The target is a bacterial rhodanese-related sulfurtransferase, or possibly one domain of it. The site lies across several strands and their adjoining loops, and the binder is a nanobody.

Target sequence: MVGSAIGRLEVWYAAECNGEWEHTYGIVIETLDNPGWRLRVDLAETTLRDVAFTAVNRETSPQDWIDCRVKDGSFQGCGGAGNLEEIITIFLGWAESYRGK

Starting nanobody: QVQLQESGGGLVQAGGSLRLSCAASGSFDPLDPMGWYRQAPGKEREQVAGIRLRTFTEYADSVKGRFTISRDNDTVYLQMNSLKPEDTAVYYCAARDIYRKLRDGGLLYWGQGTQVTVSS

Folding the sequences together gives this model.
């Protein structure tokens, strides 16, 4: 079932919770001073830890921009104030193509 | 901590050009806003140019059309053309931590400055 970006993120997070991963690692969503959003997802001890991610960036306007990359063992997606759902969708598009396959 | 190091200042005749560079190191993030400020003797420090991300630039009216700010990840540049004696000042690079709010101690980080002197 294709759900909202938030619902799909919940499904991914729940699948990673195994009694151990969620006590050391996790997901953070926070706002930026720029302004904007950051999504950070820890990849250690997940199937994604060694999977390549092609960085995605776009600068359309101060309110509409994206910079997503894997860095320091985590997915780090940033974007403008209106871009949180897009950031989550970029992560999920990458993560879901490797989890189920 | 972020460390900023300016270079490229010097003495130039009016009408000339200089290019300043500022290299960031330490805990710097390429997404951090950066800018150039200047302070002439006896005057307050003023913002000359700013850049957010890679492409969103702003300029003081006094330099618009003559100065261009640009950046390459952890380095920011200021191309200064058609220099005038009134551009004589110490030029400072500055950066702000994109992740830290002001009430949580977010502050501008400053370089040591580089002297630009424009002779008439």
């Amino acid at each position: 079932m294709v759900g909202s970006a938030i619902g799909r993120l919940e499904v991914w997070y729940a699948a990673e919770c195994n009694g151990e991963w969620e006590h050391t690692y996790g997901i953070v969503i926070e706002t930026l001073d720029n302004p904007g959003w950051r999504l950070r997802v820890d990849l250690a001890e997940t199937t994604l830890r060694d999977v390549a991610f092609t960085a995605v960036n776009r600068e359309t306007s101060p309110q509409d921009w994206i910079d997503c990359r894997v860095k320091d063992g985590s997915f780090q997606g940033c974007g403008g104030a209106g871009n949180l759902e897009e950031i989550i969708t970029i992560f999920l598009g990458w993560a879901e193509s490797y989890r189920g396959k | 901590q972020v460390q900023l190091q300016e270079s490229g200042g010097g003495l130039v005749q009016a009408g000339g050009s200089l290019r300043l560079s500022c290299a960031a190191s330490g805990s710097f993030d390429p997404l951090d806003p950066m800018g150039w400020y200047r302070q002439a003797p006896g005057k307050e420090r003023e913002q000359v140019a700013g850049i957010r991300l890679r492409t969103f630039t702003e300029y003081a009216d006094s330099v618009k059309g003559r100065f261009t700010i640009s950046r390459d990840n952890d380095t920011v540049y200021l191309q200064m053309n058609s220099l005038k004696p009134e551009d004589t000042a110490v030029y400072y690079c500055a950066a702000r931590d994109i992740y830290r709010k002001l009430r949580d101690g977010g502050l501008l980080y400053w370089g040591q400055g580089t002297q630009v002197t424009v002779s008439s």

Numbering runs sequentially along each chain, without an antibody scheme. All structures and binding outcomes here are computed estimates, and none has been measured.

At the start, the binder's CDR2 surrounds target Glu59: Leu53 and Phe56 pack against it, while Arg54 and Thr55 hydrogen-bond to it. In CDR3, Arg96, Ile98, Tyr99 and Lys101 meet the target stretch from Thr31 to Asn34. Leu31 of CDR1 rests on target Asp67 and Cys78. Each trial edits the best binder so far, called the parent.

Trial 1. How does R52N/L53I, in CDR2, compare with the parent?

Prediction: It scores about level, so the parent stays. Asn52 keeps arginine's hydrogen bond to the backbone of target Asn34 and adds another to that residue, while Ile53 covers target Glu59 and Trp65 as leucine does. Binder Leu31 gains contacts, but binder Arg54 loses its backbone bond to target Glu59, so the changes may offset each other.

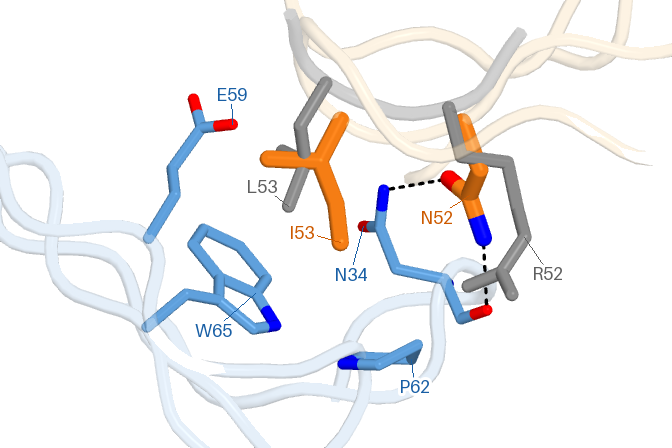
R52N/L53I beside target Asn34, Glu59, Pro62 and Trp65, with old side chains gray, new ones orange and target residues blue. Here and below, any dashes link polar atoms that lie close in one sampled model; some don't hold up in repeat predictions, and the text doesn't count them.

Trial 2. What follows from L53A/F56A, also in CDR2?

Prediction: The variant scores far below the parent and cannot be placed reliably. In the parent, Leu53 lies against target Glu59 and Trp65, and Phe56 against target Glu59, Ser61 and Pro62. Alanine probably leaves too much of this surface uncovered, though the two edits cannot be separated.

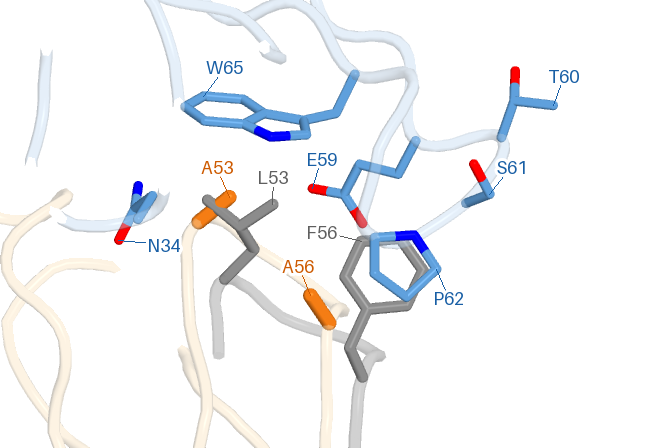
L53A/F56A with target Asn34, Glu59, Ser61, Pro62 and Trp65.

Trial 3. How does CDR3 respond to D97Y/Y99P?

Prediction: This pair scores below the parent, with no dependable pose. Binder Asp97 only grazes target Asp33, whereas Tyr99 packs against target Leu32 and Arg38. Proline removes that aromatic ring and restricts the backbone, which may matter, as may the added bulk at 97.

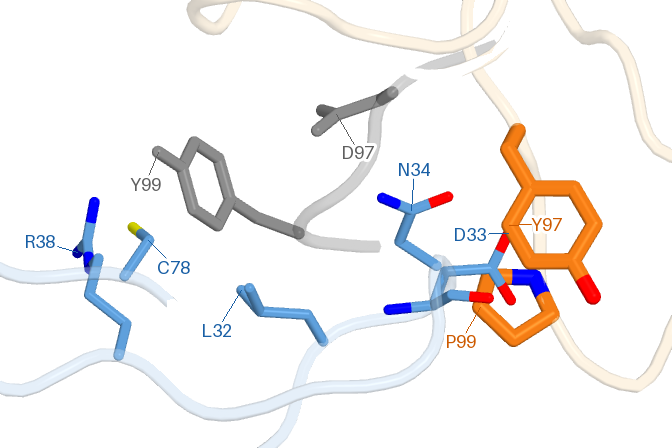
D97Y/Y99P laid onto the parent's pose, with target Leu32, Asp33, Asn34, Arg38 and Cys78.

Trial 4. What about P30G/R100Y, spanning CDR1 and CDR3?

Prediction: It scores far below the parent, and its placement is uncertain. The contacts do not explain this, since binder Pro30 has no steady partner and Arg100 only brushes target Asp33. A change in loop shape is one possibility.

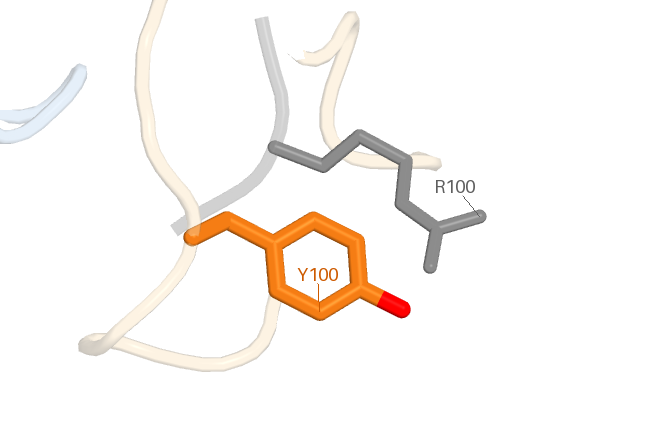
R100Y, with no target residue near enough to draw.

Trial 5. Where does L53G/Y99H land?

Prediction: Its score is far below the parent's, and no clear pose emerges. Glycine removes the side chain that meets target Glu59 and Trp65, and histidine offers target Leu32 and Arg38 a smaller, more polar ring. Packing may suffer in both loops.

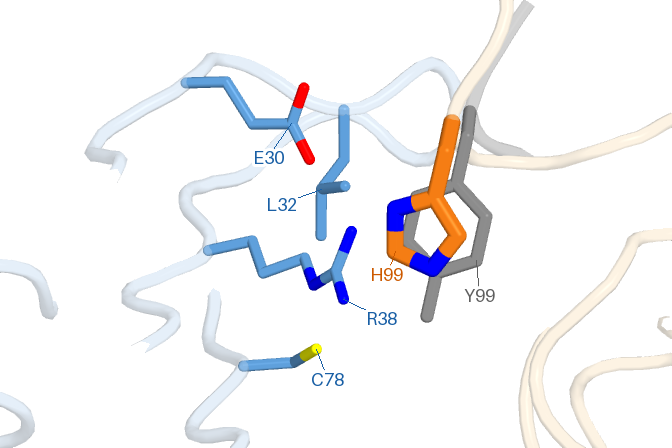
Y99H with target Glu30, Leu32, Arg38 and Cys78.

Trial 6. What is the effect of F56W/I98T?

Prediction: The design scores below the parent and lacks a reliable pose. The parent's Ile98 packs against target Leu32 and Asn34 while pairing backbones with target Asp33. Threonine may offer too little nonpolar surface, or tryptophan may fit less well than phenylalanine beside target Pro62.

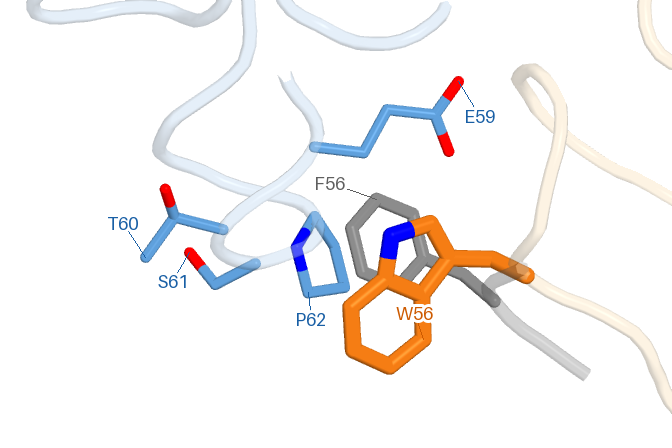
F56W with target Glu59, Thr60, Ser61 and Pro62.

Trial 7. How does F56P/Y99F fare?

Prediction: It scores far below the parent, leaving the pose unresolved. Proline takes the aromatic ring away from target Ser61 and Pro62 and constrains CDR2, while Phe99 lacks only tyrosine's hydroxyl. Chemistry makes proline the likelier cause, but this trial cannot establish that.

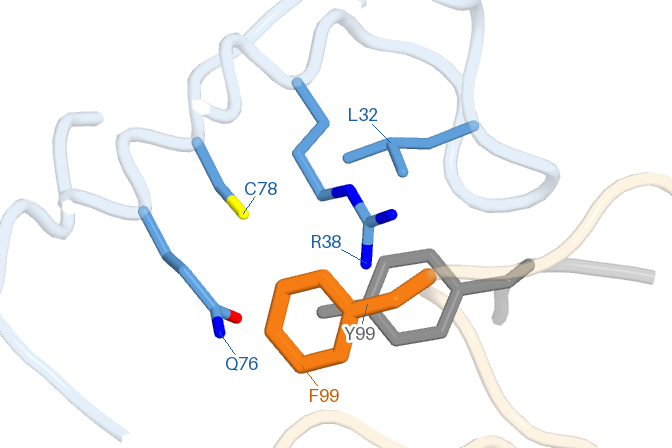
Y99F with target Leu32, Arg38, Gln76 and Cys78.

Trial 8. What does F56G/Y99M do at the same positions?

Prediction: This variant also scores far below the parent, without a trustworthy pose. The rings facing target Pro62 and Leu32 both go, and glycine and methionine plausibly provide a more flexible, less complementary surface.

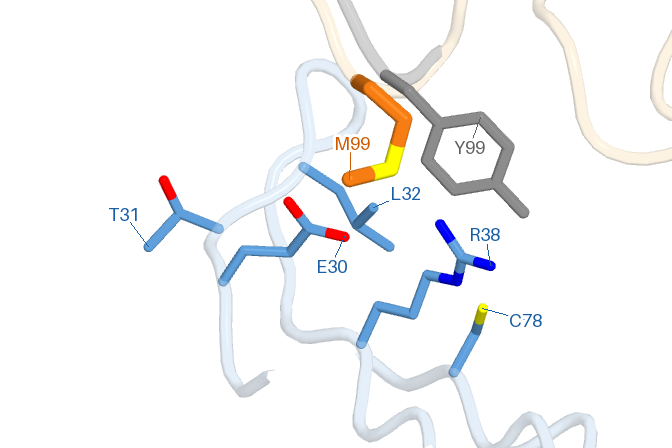
Y99M with target Glu30, Thr31, Leu32, Arg38 and Cys78.

Trial 9. What comes of R96D/I98N in CDR3?

Prediction: It scores below the parent, and its contacts cannot be assigned with confidence. Binder Arg96 forms a salt bridge with target Asp33, which aspartate would be expected to repel. Asparagine may also give up Ile98's hydrophobic contact with target Leu32.

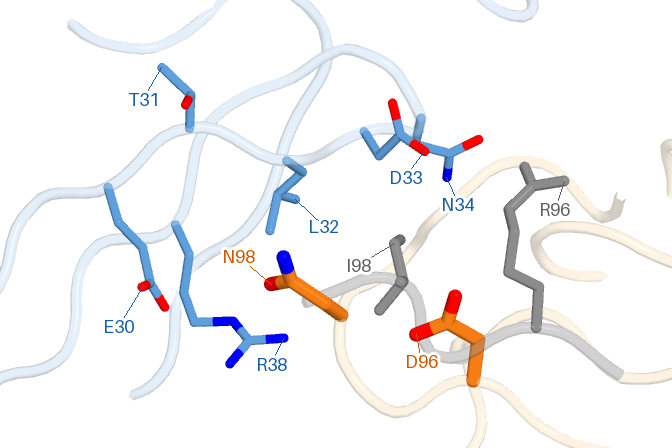
R96D/I98N with target Leu32, Asp33, Asn34 and Arg38.

Trial 10. How does L53F/Y99I compare?

Prediction: The pair scores below the parent, with no settled placement. Both new residues are hydrophobic, but a ring replaces the leucine facing target Trp65, and a branched chain replaces the ring facing target Arg38. Shape therefore seems to matter at one or both positions.

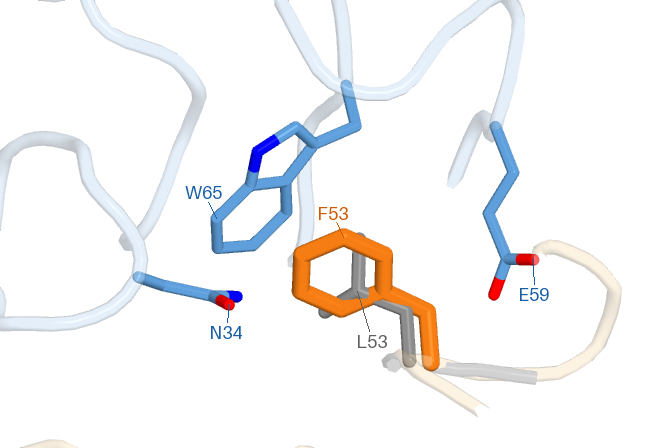
L53F with target Asn34, Glu59 and Trp65.

Trial 11. What happens with D32Y/Y99F, in CDR1 and CDR3?

Prediction: It scores above the parent, and both edits carry forward. Phe99 keeps the packing against target Leu32 and Arg38 and also reaches target Cys78, whose nonpolar side chain may suit a ring without a hydroxyl. Binder position 32 has no steady target contact before or after, though it could act indirectly. Neither edit is isolated, but the result supports suspecting proline in trial 7.

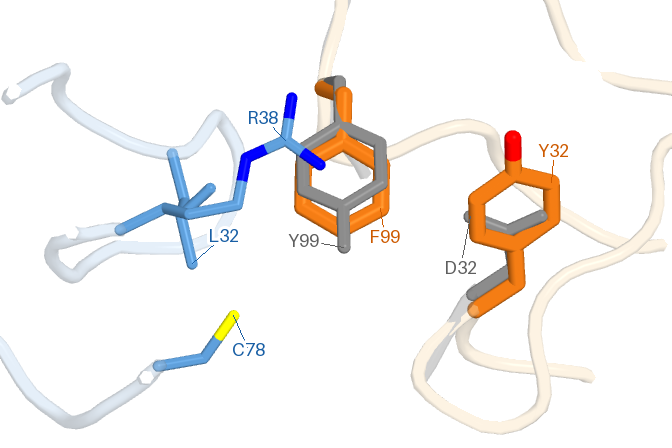
D32Y/Y99F with target Leu32, Arg38 and Cys78.

Trial 12. How does CDR2 respond to R52F/R54T?

Prediction: The variant scores above the parent and takes its place. In the outgoing parent, Arg52 only skims target Pro62, whereas Phe52 packs against target Asn34 and Trp65. Thr54 keeps the backbone hydrogen bond to target Glu59 and adds one from its side chain, and binder Pro33 now meets target Asn34. Both the aromatic packing and the short donor beside a carboxylate could contribute.

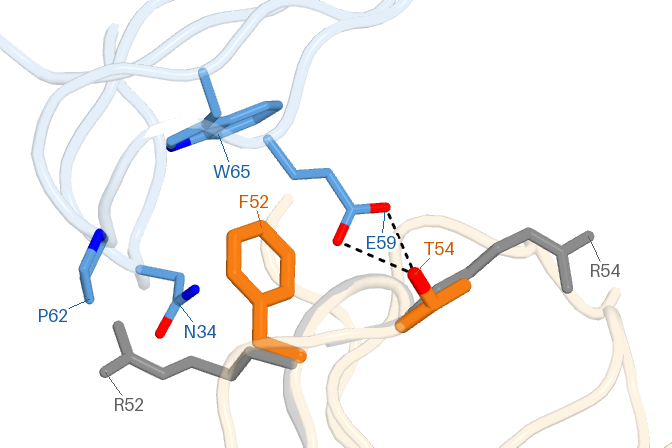
R52F/R54T with target Asn34, Glu59, Pro62 and Trp65.

Trial 13. Where does F52R/K101R land?

Prediction: It scores below the parent. Arg101 reproduces lysine's hydrogen bonds to target Thr31. Arg52 bonds to the backbone of target Asn34 but gives up phenylalanine's packing there and on target Trp65, and binder Pro33 and Arg96 lose their Asn34 contacts. Although binder Ile98 gains packing on target Asp33, the losses suggest position 52 as the likelier cause.

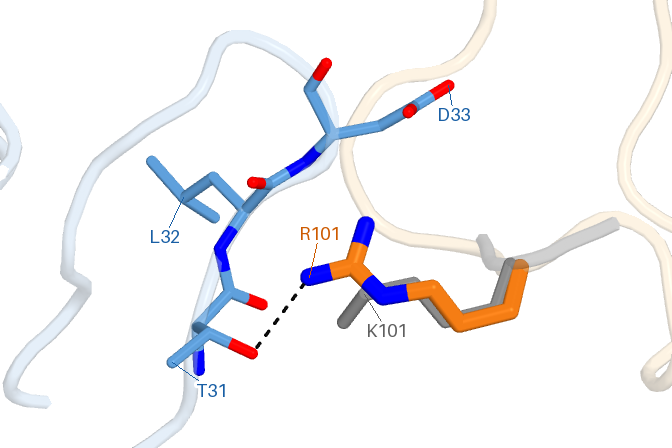
K101R with target Thr31, Leu32 and Asp33.

Trial 14. What is the effect of L53E/F56W?

Prediction: The score falls far below the parent's. Glu53 still touches target Glu59 but leaves Trp65, and its negative charge sits near target Glu59 and Asp67, where repulsion is likely. Binder Trp56 keeps the contacts with target Thr60, Ser61 and Pro62 but loses Glu59.

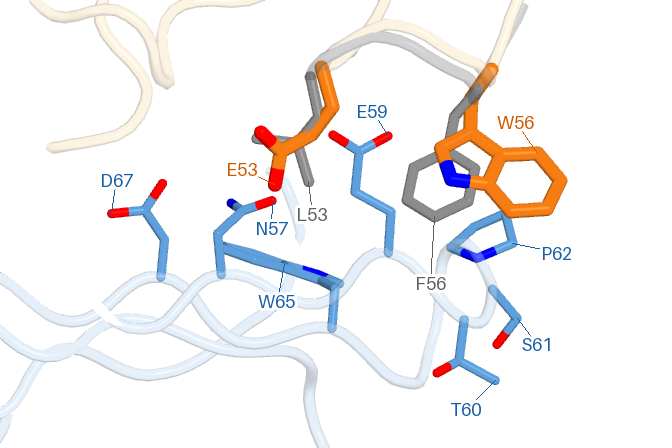
L53E/F56W with target Glu59, Thr60, Ser61, Pro62, Trp65 and Asp67.

Trial 15. How does F52R/L53G fare?

Prediction: This pair scores below the parent. Arg52 reaches target Pro62 and the Asn34 backbone, while Gly53 hardly meets target Glu59, so neither covers target Trp65 any longer. That probably hurts, as may the loss of binder Thr54's side-chain bond to Glu59 and of binder Pro33 and Arg96 contacts with Asn34.

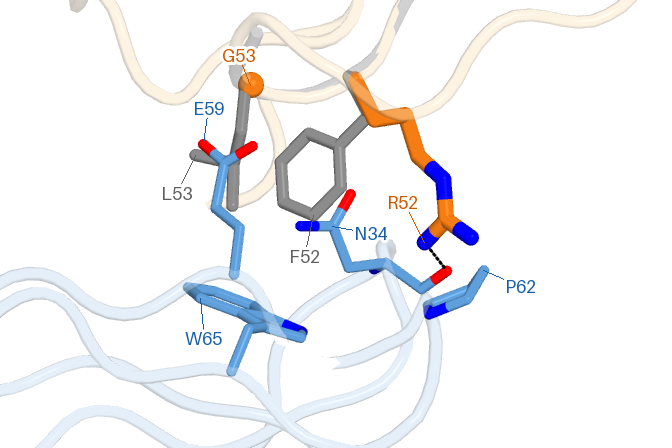
F52R/L53G with target Asn34, Glu59, Pro62 and Trp65.

Trial 16. What follows from L53T/T54K?

Prediction: It scores far below the parent. Thr53 trades leucine's packing on target Glu59 and Trp65 for a hydrogen bond to Glu59. Lys54 scarcely touches that glutamate despite its opposite charge, and Thr54's bonds to it disappear, as does binder Pro33's contact with target Asn34. Complementary charge appears to be no substitute for fit.

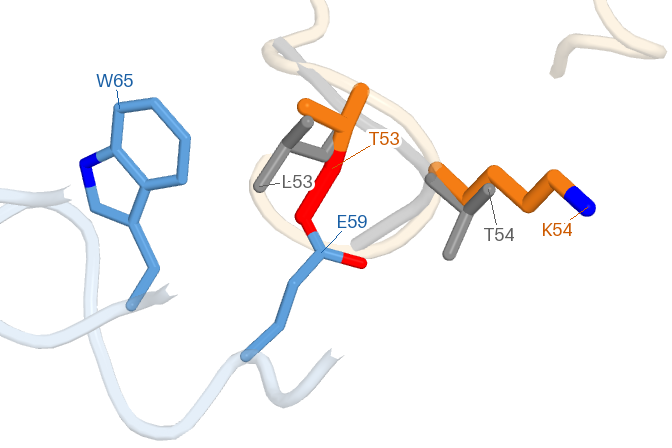
L53T/T54K with target Glu59 and Trp65.

Trial 17. What does I98P/F99M do in CDR3?

Prediction: The design scores far below the parent. Pro98 keeps the backbone bond to target Asp33 but packs against target Leu32 instead of Asn34. Met99 retains target Leu32 and Arg38 while exchanging Cys78 for Glu30. Binder Pro33 and Arg96 also lose Asn34, and binder Asp29 loses a salt bridge to target Lys71, suggesting a wider shift in the interface.

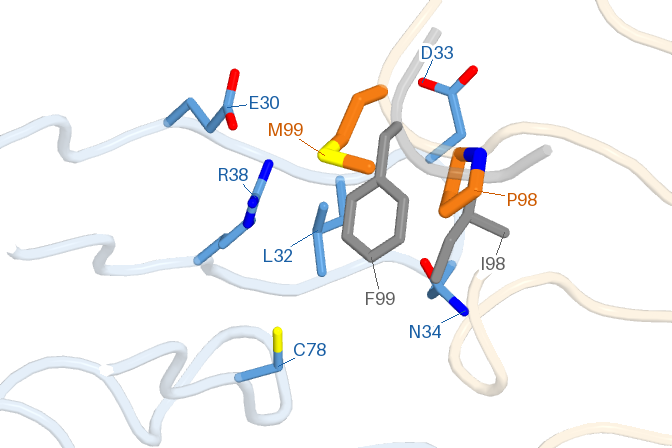
I98P/F99M with target Glu30, Leu32, Asp33, Asn34, Arg38 and Cys78.

The best design comes from trial 12 and carries D32Y/R52F/R54T/Y99F. It scores far above the start, and its predicted interface is moderately confident.

Final nanobody: QVQLQESGGGLVQAGGSLRLSCAASGSFDPLYPMGWYRQAPGKEREQVAGIFLTTFTEYADSVKGRFTISRDNDTVYLQMNSLKPEDTAVYYCAARDIFRKLRDGGLLYWGQGTQVTVSS

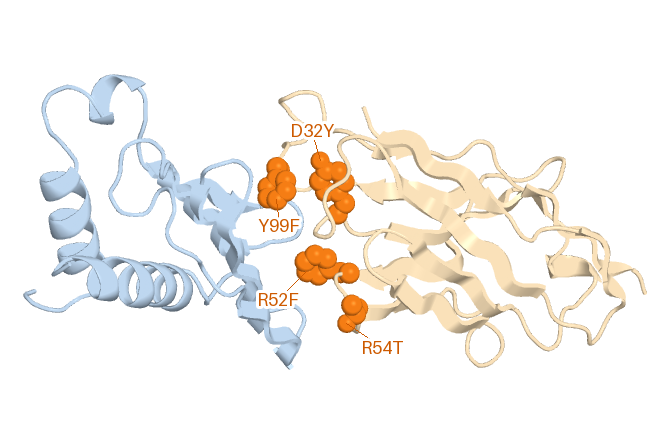
The final complex, with the target pale blue, the binder pale orange and side chains that differ from the start as orange spheres.

Because the edits all come in pairs, preferences at single positions remain inferences. In CDR2, the predictions favor Phe52 and a leucine-sized aliphatic residue at 53 against target Trp65, Phe56 along target Glu59 to Pro62, and short hydrogen-bond donors, Thr54 and Thr55, at Glu59. In CDR3, they favor a positive Arg96 at target Asp33, a hydrophobic Ile98 at target Asn34, Phe99 across target Leu32, Arg38 and Cys78, and a donor such as Lys101 at target Thr31. CDR1 adds packing from Leu31 and Pro33 and a salt bridge from Asp29.

They argue against acidic residues at binder positions 53 and 96, small or polar replacements at 53 and 98, and losing the rings at 52, 56 or 99. Greater bulk at 53 or 56 shows no predicted benefit, and even loop residues with little target contact, such as Pro30 and Arg100, may not be free to change.